Changes to a nanobody directed at YhbY

The target was the ribosome assembly RNA-binding protein YhbY from a gammaproteobacterium: MHLTGKQKRSLRGMAHDKKPVVSIGSQGLSESVLSEIEIALEHHELIKIKLPAGNKEERSEMLTKACSETLSEPIQLIGRVGVLFRKAKKSKIEFA

The starting nanobody, numbered sequentially along its chain, was: EVQLVESGGGLVQAGGSLRLSCVASGIDVEDSQLAWYRQPPGNERDWVATIRDGQTKYADSVKGRFTVSRDNAKNTLYLQMNSLEPEDTATYYCWDVFRRIWGQGTLVTVSS

Nothing was measured; every structure and effect on binding was predicted by a model.

The first trial put phenylalanine in place of the binder's Asp31, serine in place of Thr50 and leucine in place of Phe98. On the target, Asp31 had made a backbone hydrogen bond to Lys89, Thr50 had touched Glu69 and Leu71, and Phe98 had rested on Glu38 and Ile39. These changes left the predicted hold far looser than that of the starting design, which remained the baseline, the best design so far. The variant could not be placed reliably, and no single change could be blamed.

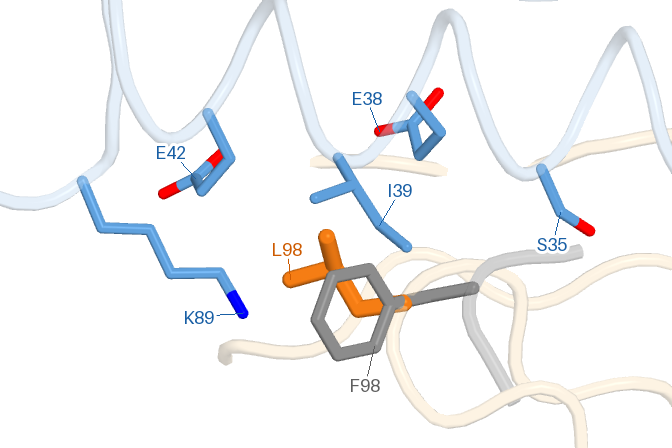
Leucine (orange) in place of Phe98 (gray), with target Ser35, Glu38, Ile39 and Glu42 (blue). The close-ups each come from a single predicted structure, whose polar contacts are dashed; the text counts only contacts that most of the models share.

Trial 2 evaluated glutamate in place of Asp31, whose backbone bonded to target Lys89. The resulting binder was predicted to be about as tight as the baseline, and the change was not kept. The glutamate retained that bond and added a salt bridge to Lys89, but binder Phe98 lost contact with target Glu38, perhaps cancelling any gain.

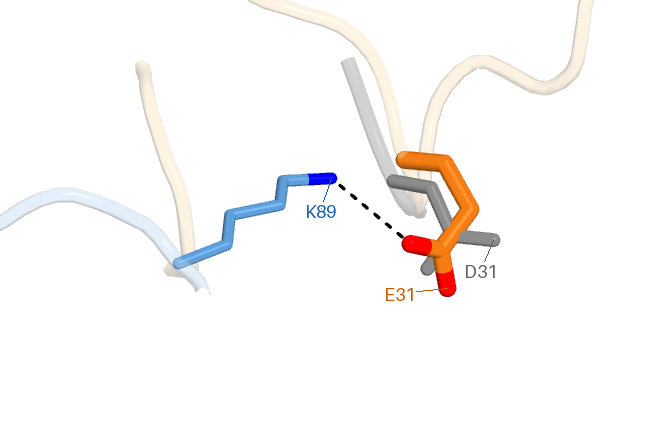
Glutamate in place of Asp31, with target Lys89.

Trial 3 isolated serine in place of Thr50, which hydrogen-bonded to the backbone of target Glu69 and leaned on Leu71. What this did was reduce predicted binding. No dependable arrangement emerged. Serine keeps the hydroxyl but lacks threonine's methyl group, which may have helped the packing in this baseline.

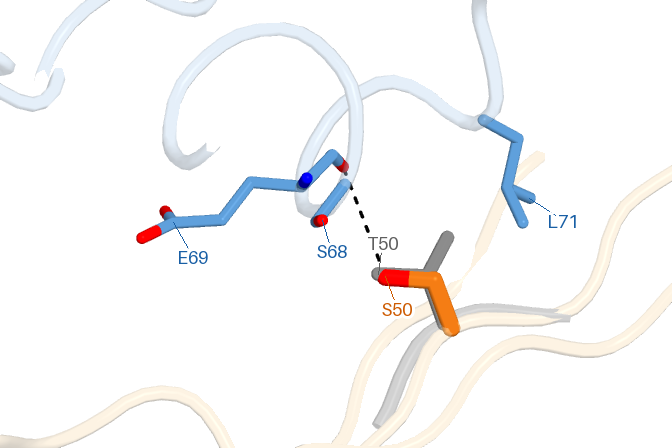
Serine in place of Thr50, with target Ser68, Glu69 and Leu71.

Trial 4 put phenylalanine in place of Gln33, a hydrogen-bond partner of target Glu38 and Arg86. Introduced into the baseline, it produced a large loss in computed binding. The binder's position became uncertain, possibly because a rigid ring was too bulky for the space.

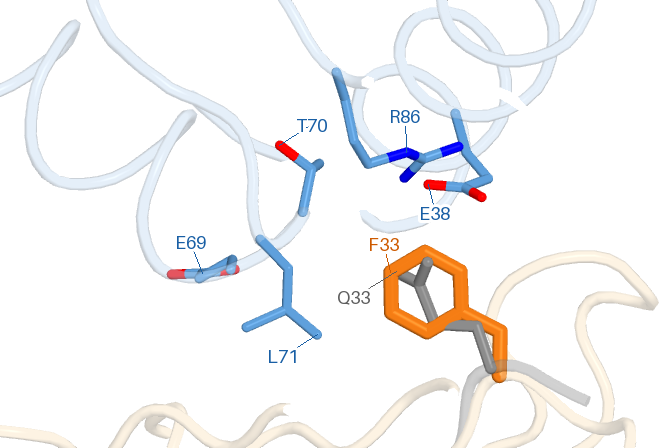
Phenylalanine in place of Gln33, with target Glu38, Thr70, Leu71 and Arg86.

Trial 5 put glycine in place of the binder's Ser32, which only grazed target Lys89. This left the modelled hold about as it was, and serine stayed. Glycine was just as marginal a contact, suggesting that the serine side chain contributed little.

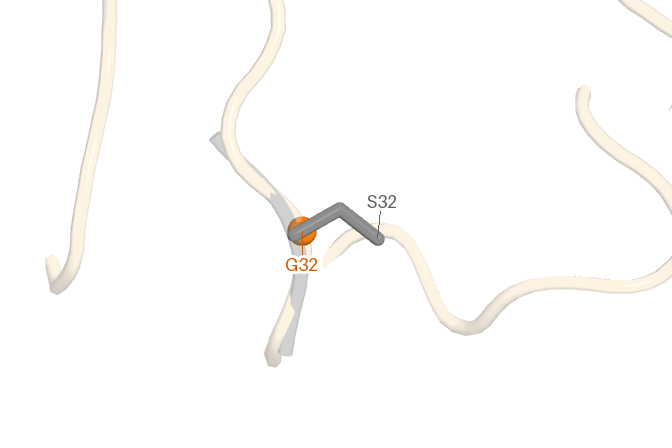
Glycine in place of the binder's Ser32.

Trial 6 examined leucine in place of Ile51, which scarcely reached target Leu71. The result was a far looser predicted binder, with no trustworthy placement. So faint a contact did not explain the loss; isoleucine may have supported the shape of CDR2, the second binding loop.

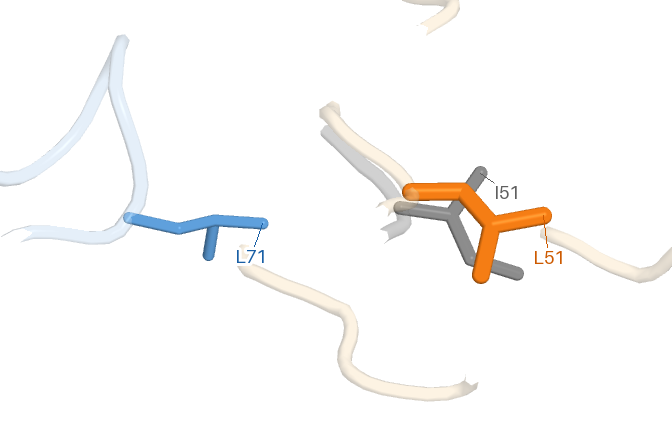
Leucine in place of Ile51, with target Leu71.

Trial 7 put aspartate in place of Thr50, against target Leu71 and the backbone of Glu69. Its effect was to reduce predicted binding sharply. The contacts could not be read with confidence, but a carboxylate would probably be unwelcome between a glutamate and a hydrophobic leucine.

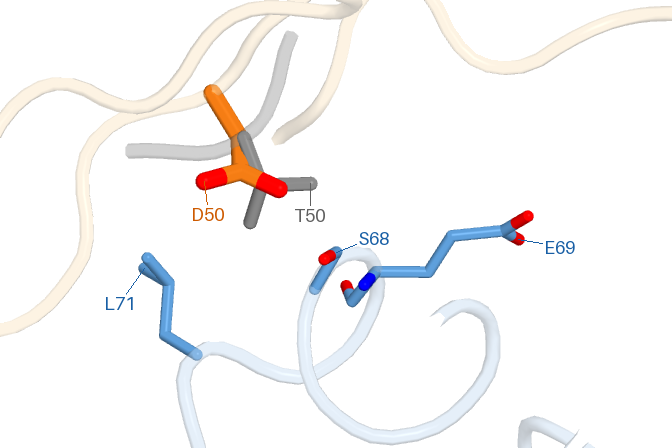
Aspartate in place of Thr50, overlaid on the baseline pose, with target Ser68, Glu69 and Leu71.

Trial 8 gave the binder asparagine in place of Asp31, lysine in place of Ser32 and tyrosine in place of Arg100. The first two had bordered target Lys89, while Arg100 lay against target Ser32 and Ser35. Together they produced a large predicted loss in binding. No clear complex formed in the model. Adding positive charge near Lys89 or removing the arginine could each have contributed.

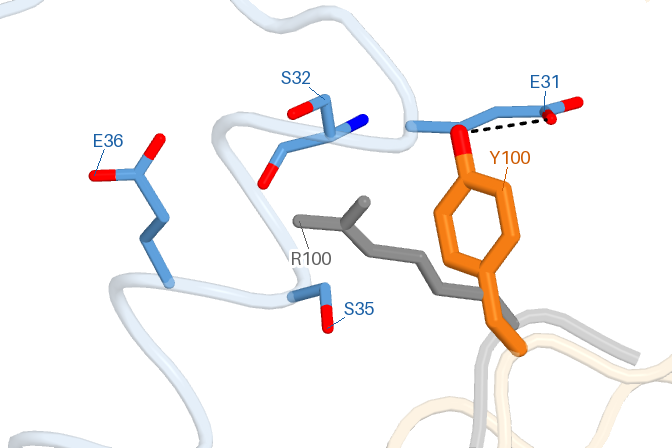
Tyrosine in place of Arg100, with target Glu31, Ser32, Ser35 and Glu36.

Trial 9 combined methionine in place of Gln33, arginine in place of Lys57 and leucine in place of Phe98. On the target, Gln33 had bonded to Glu38 and Arg86, Lys57 had lain along Ser68 and Leu71, and Phe98 had covered Glu38 and Ile39. The changes left the predicted hold tighter, and all three entered the baseline.

Met33 now packed against target Glu38 and Thr70. Arg57 kept the lysine's contacts and added hydrogen bonds to the target backbone at Cys67 and Ser72, plus a salt bridge with Glu73. Leu98 touched target Ile39 and bonded through its backbone to Ser35. Elsewhere, binder Asp53 reached target Lys89, while binder Arg52 and Val97 lost their hydrogen bonds to target Lys87 and Ser35, respectively. Arginine's ability to engage several acceptors at once offered a plausible reason, as did methionine's flexible packing, but no change was tested alone.

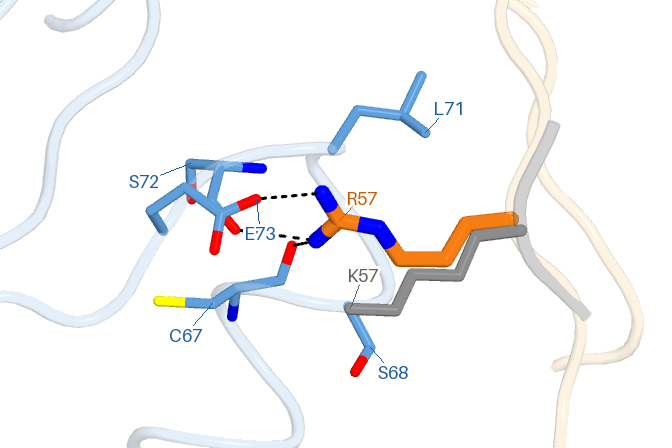
Arginine in place of Lys57, with target Cys67, Ser68, Leu71, Ser72 and Glu73.

Trial 10 evaluated lysine in place of Arg100, which now lay across target Glu31, Ser32 and Ser35. The resulting binder was predicted to be far looser and had no settled position. Since the charge was preserved, arginine's broad, flat guanidinium group probably mattered on this helix.

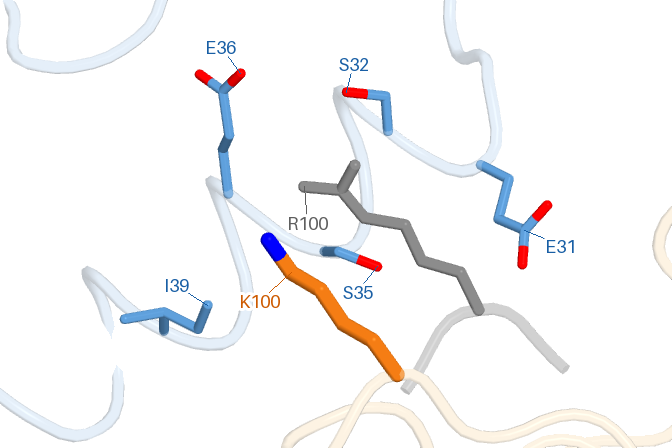
Lysine in place of Arg100, with target Glu31, Ser32, Ser35 and Glu36.

Trial 11 returned to serine in place of Thr50, still in contact with target Glu69 and Leu71. What it did here was boost predicted binding, and it was carried forward. Ser50 kept both contacts. Binder Met33 gained target Leu71, and Arg52 recovered its bond to the target's Lys87 backbone, although binder Asp53 left Lys89. The same change had hurt in trial 3, so its value depended on the changes from trial 9; perhaps removing the methyl made room for methionine.

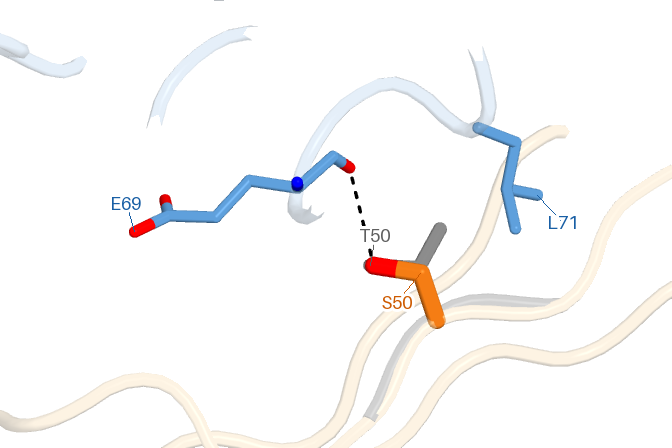
Serine in place of Thr50, with target Glu69 and Leu71.

Trial 12 put leucine in place of Arg52, proline in place of Thr56 and asparagine in place of Arg100. On the target, Arg52 had engaged Glu42, Arg86 and Lys87, Thr56 had brushed Leu71, and Arg100 had covered Glu31, Ser32 and Ser35. Brought into the baseline, the set produced a large loss in modelled binding. The geometry was unreliable, and either lost arginine, or proline's constraint on the backbone, might have been responsible.

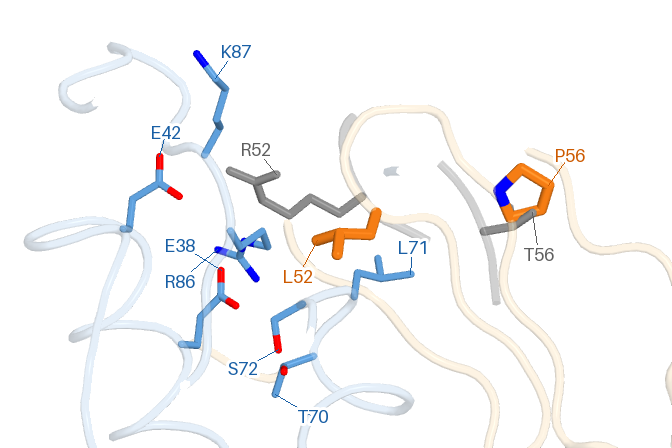
Leucine in place of Arg52 and proline in place of Thr56, overlaid on the baseline pose, with target Glu42, Leu71, Arg86 and Lys87.

Trial 13 put aspartate in place of Ser50, threonine in place of Arg52 and leucine in place of Arg100, whose target partners included Glu69, Glu42 and Ser35, respectively. This left the computed hold far looser, with no credible docking. All three made the binder more negative opposite an acidic surface, a likely liability, though their effects could not be separated.

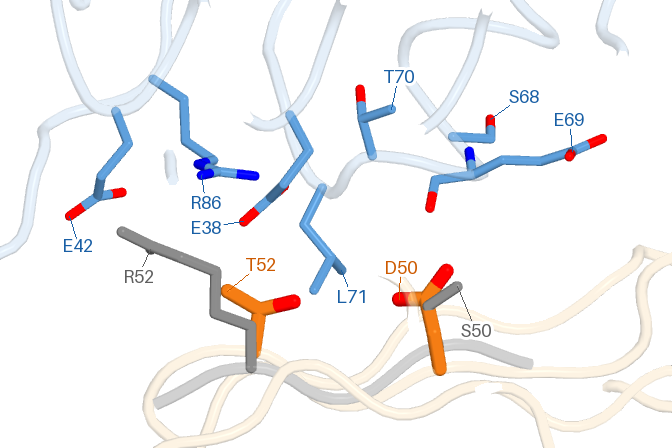
Threonine in place of Arg52 and aspartate in place of Ser50, overlaid on the baseline pose, with target Glu38, Glu42, Glu69 and Leu71.

Trial 14 tested threonine in place of Asp31, the backbone partner of target Lys89. The outcome was a far looser predicted binder whose contacts were uncertain. Glutamate had been tolerated earlier, so a negative charge near that lysine seemed to matter.

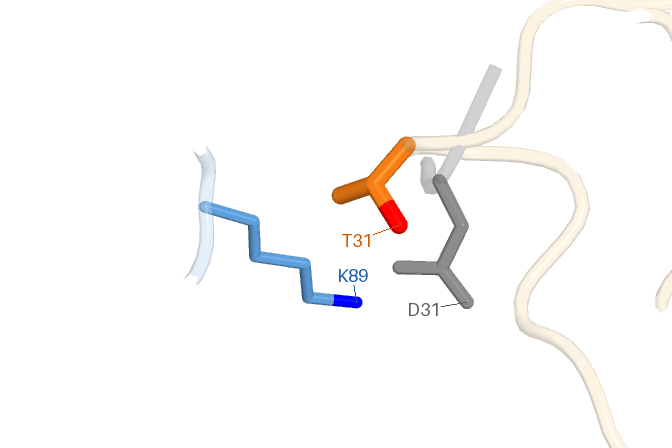
Threonine in place of Asp31, with target Lys89.

Trial 15 put lysine in place of Arg52, which formed a salt bridge with target Glu42, packed against Arg86 despite their like charges, and bonded to the Lys87 backbone. The effect was to cut predicted binding severely. Lysine paired with both Glu38 and Glu42 and stayed against Arg86, but the Lys87 bond vanished, as did the one from binder Asp31 to target Lys89. Securing that target loop apparently counted for more than an added salt bridge.

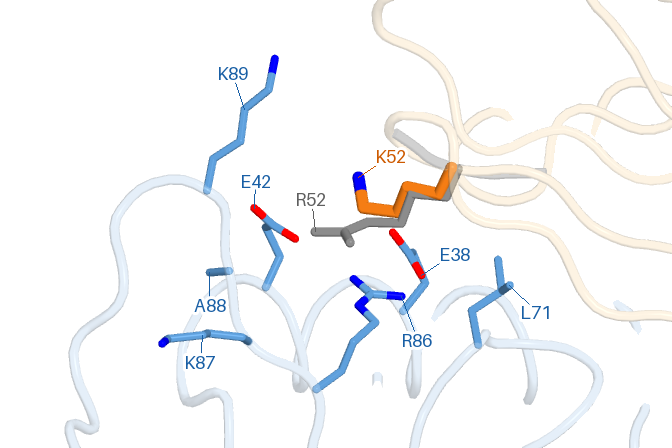
Lysine in place of Arg52, with target Glu38, Glu42, Arg86, Lys87 and Lys89.

Trial 16 put lysine in place of Trp95, which sat on target Glu31 and Leu34. In the baseline, it produced a large predicted loss in binding. Lysine made a salt bridge with Glu31, but binder Arg52, Val97 and Leu98 lost contacts with target Arg86, Leu34 and Ser35, respectively. The ring's bulk probably helped seat the wider interface.

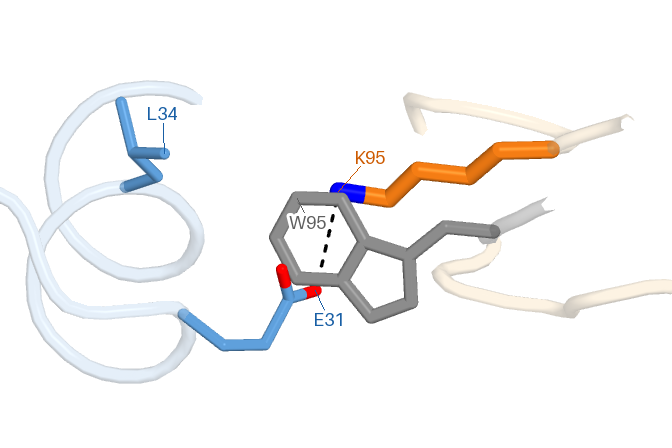
Lysine in place of Trp95, with target Glu31 and Leu34.

Trial 17 put methionine in place of Arg52, the link to target Glu42, Arg86 and Lys87. It left the expected hold far looser and the binder's orientation unresolved. Methionine offers length but neither charge nor hydrogen-bond donors, both of which this site appeared to need.

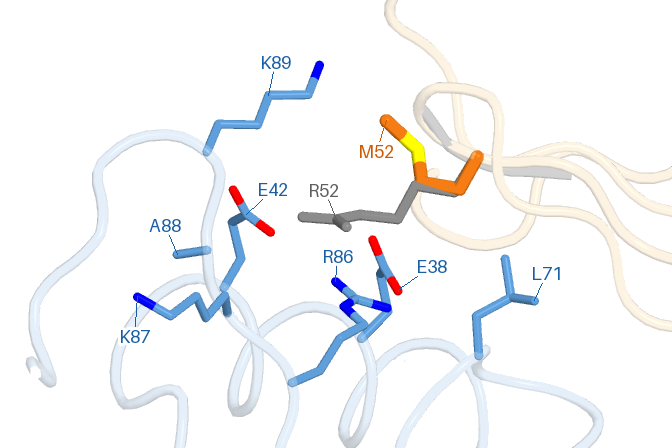
Methionine in place of Arg52, overlaid on the baseline pose, with target Glu42, Arg86 and Lys87.

Trial 18 evaluated glutamate in place of Val97, which nestled against target Leu34 and Glu38. The resulting binder was computed to be far looser. No convincing complex emerged, but a longer, negative side chain would probably crowd the helix and repel Glu38.

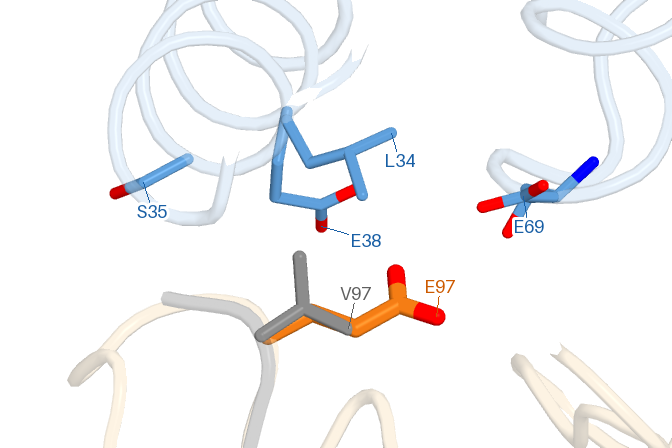
Glutamate in place of Val97, overlaid on the baseline pose, with target Leu34, Ser35, Glu38 and Glu69.

Trial 19 put threonine in place of Val97, on the same patch of target Leu34 and Glu38. What this did was boost predicted binding, and it was kept. Threonine preserved both contacts and restored the backbone hydrogen bond to target Ser35, while binder Trp95 lost touch with Leu34. Valine's shape with added polarity may have suited this partly polar surface.

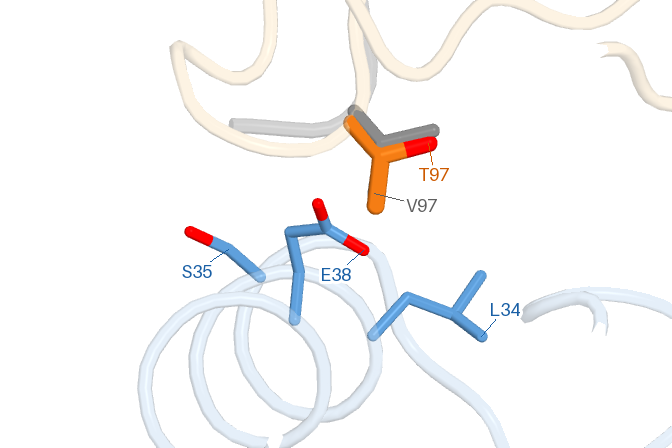
Threonine in place of Val97, with target Leu34, Ser35 and Glu38.

The best design, predicted to bind far better than the start, carried Met33, Ser50, Arg57, Thr97 and Leu98: EVQLVESGGGLVQAGGSLRLSCVASGIDVEDSMLAWYRQPPGNERDWVASIRDGQTRYADSVKGRFTVSRDNAKNTLYLQMNSLEPEDTATYYCWDTLRRIWGQGTLVTVSS

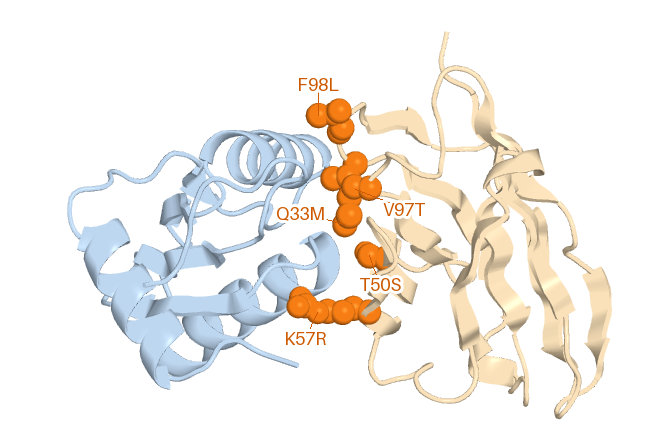
The final complex, with the target pale blue, the binder pale orange and the changed side chains as orange spheres.

Overall, the predictions favored arginines facing this largely acidic site: binder Arg52 between target Glu42 and the Lys87 backbone, Arg100 across target Glu31, Ser32 and Ser35, and Arg57 by target Glu73 and the neighboring backbone. They also favored an acidic residue at binder position 31 facing target Lys89, a bulky tryptophan at 95, and a compact, uncharged residue at 97, preferably threonine. Flexible methionine at 33 went well with small serine at 50 around target Leu71, and leucine at 98 covered target Ile39. Met33, Arg57 and Leu98 were supported only as a group, and Ser50 helped only in their presence. The changes to avoid in the binder, by these predictions, were acids at 50 or 97, phenylalanine at 33, threonine at 31, lysine at 95, and the seemingly mild swaps of leucine for Ile51 or lysine for Arg52 or Arg100.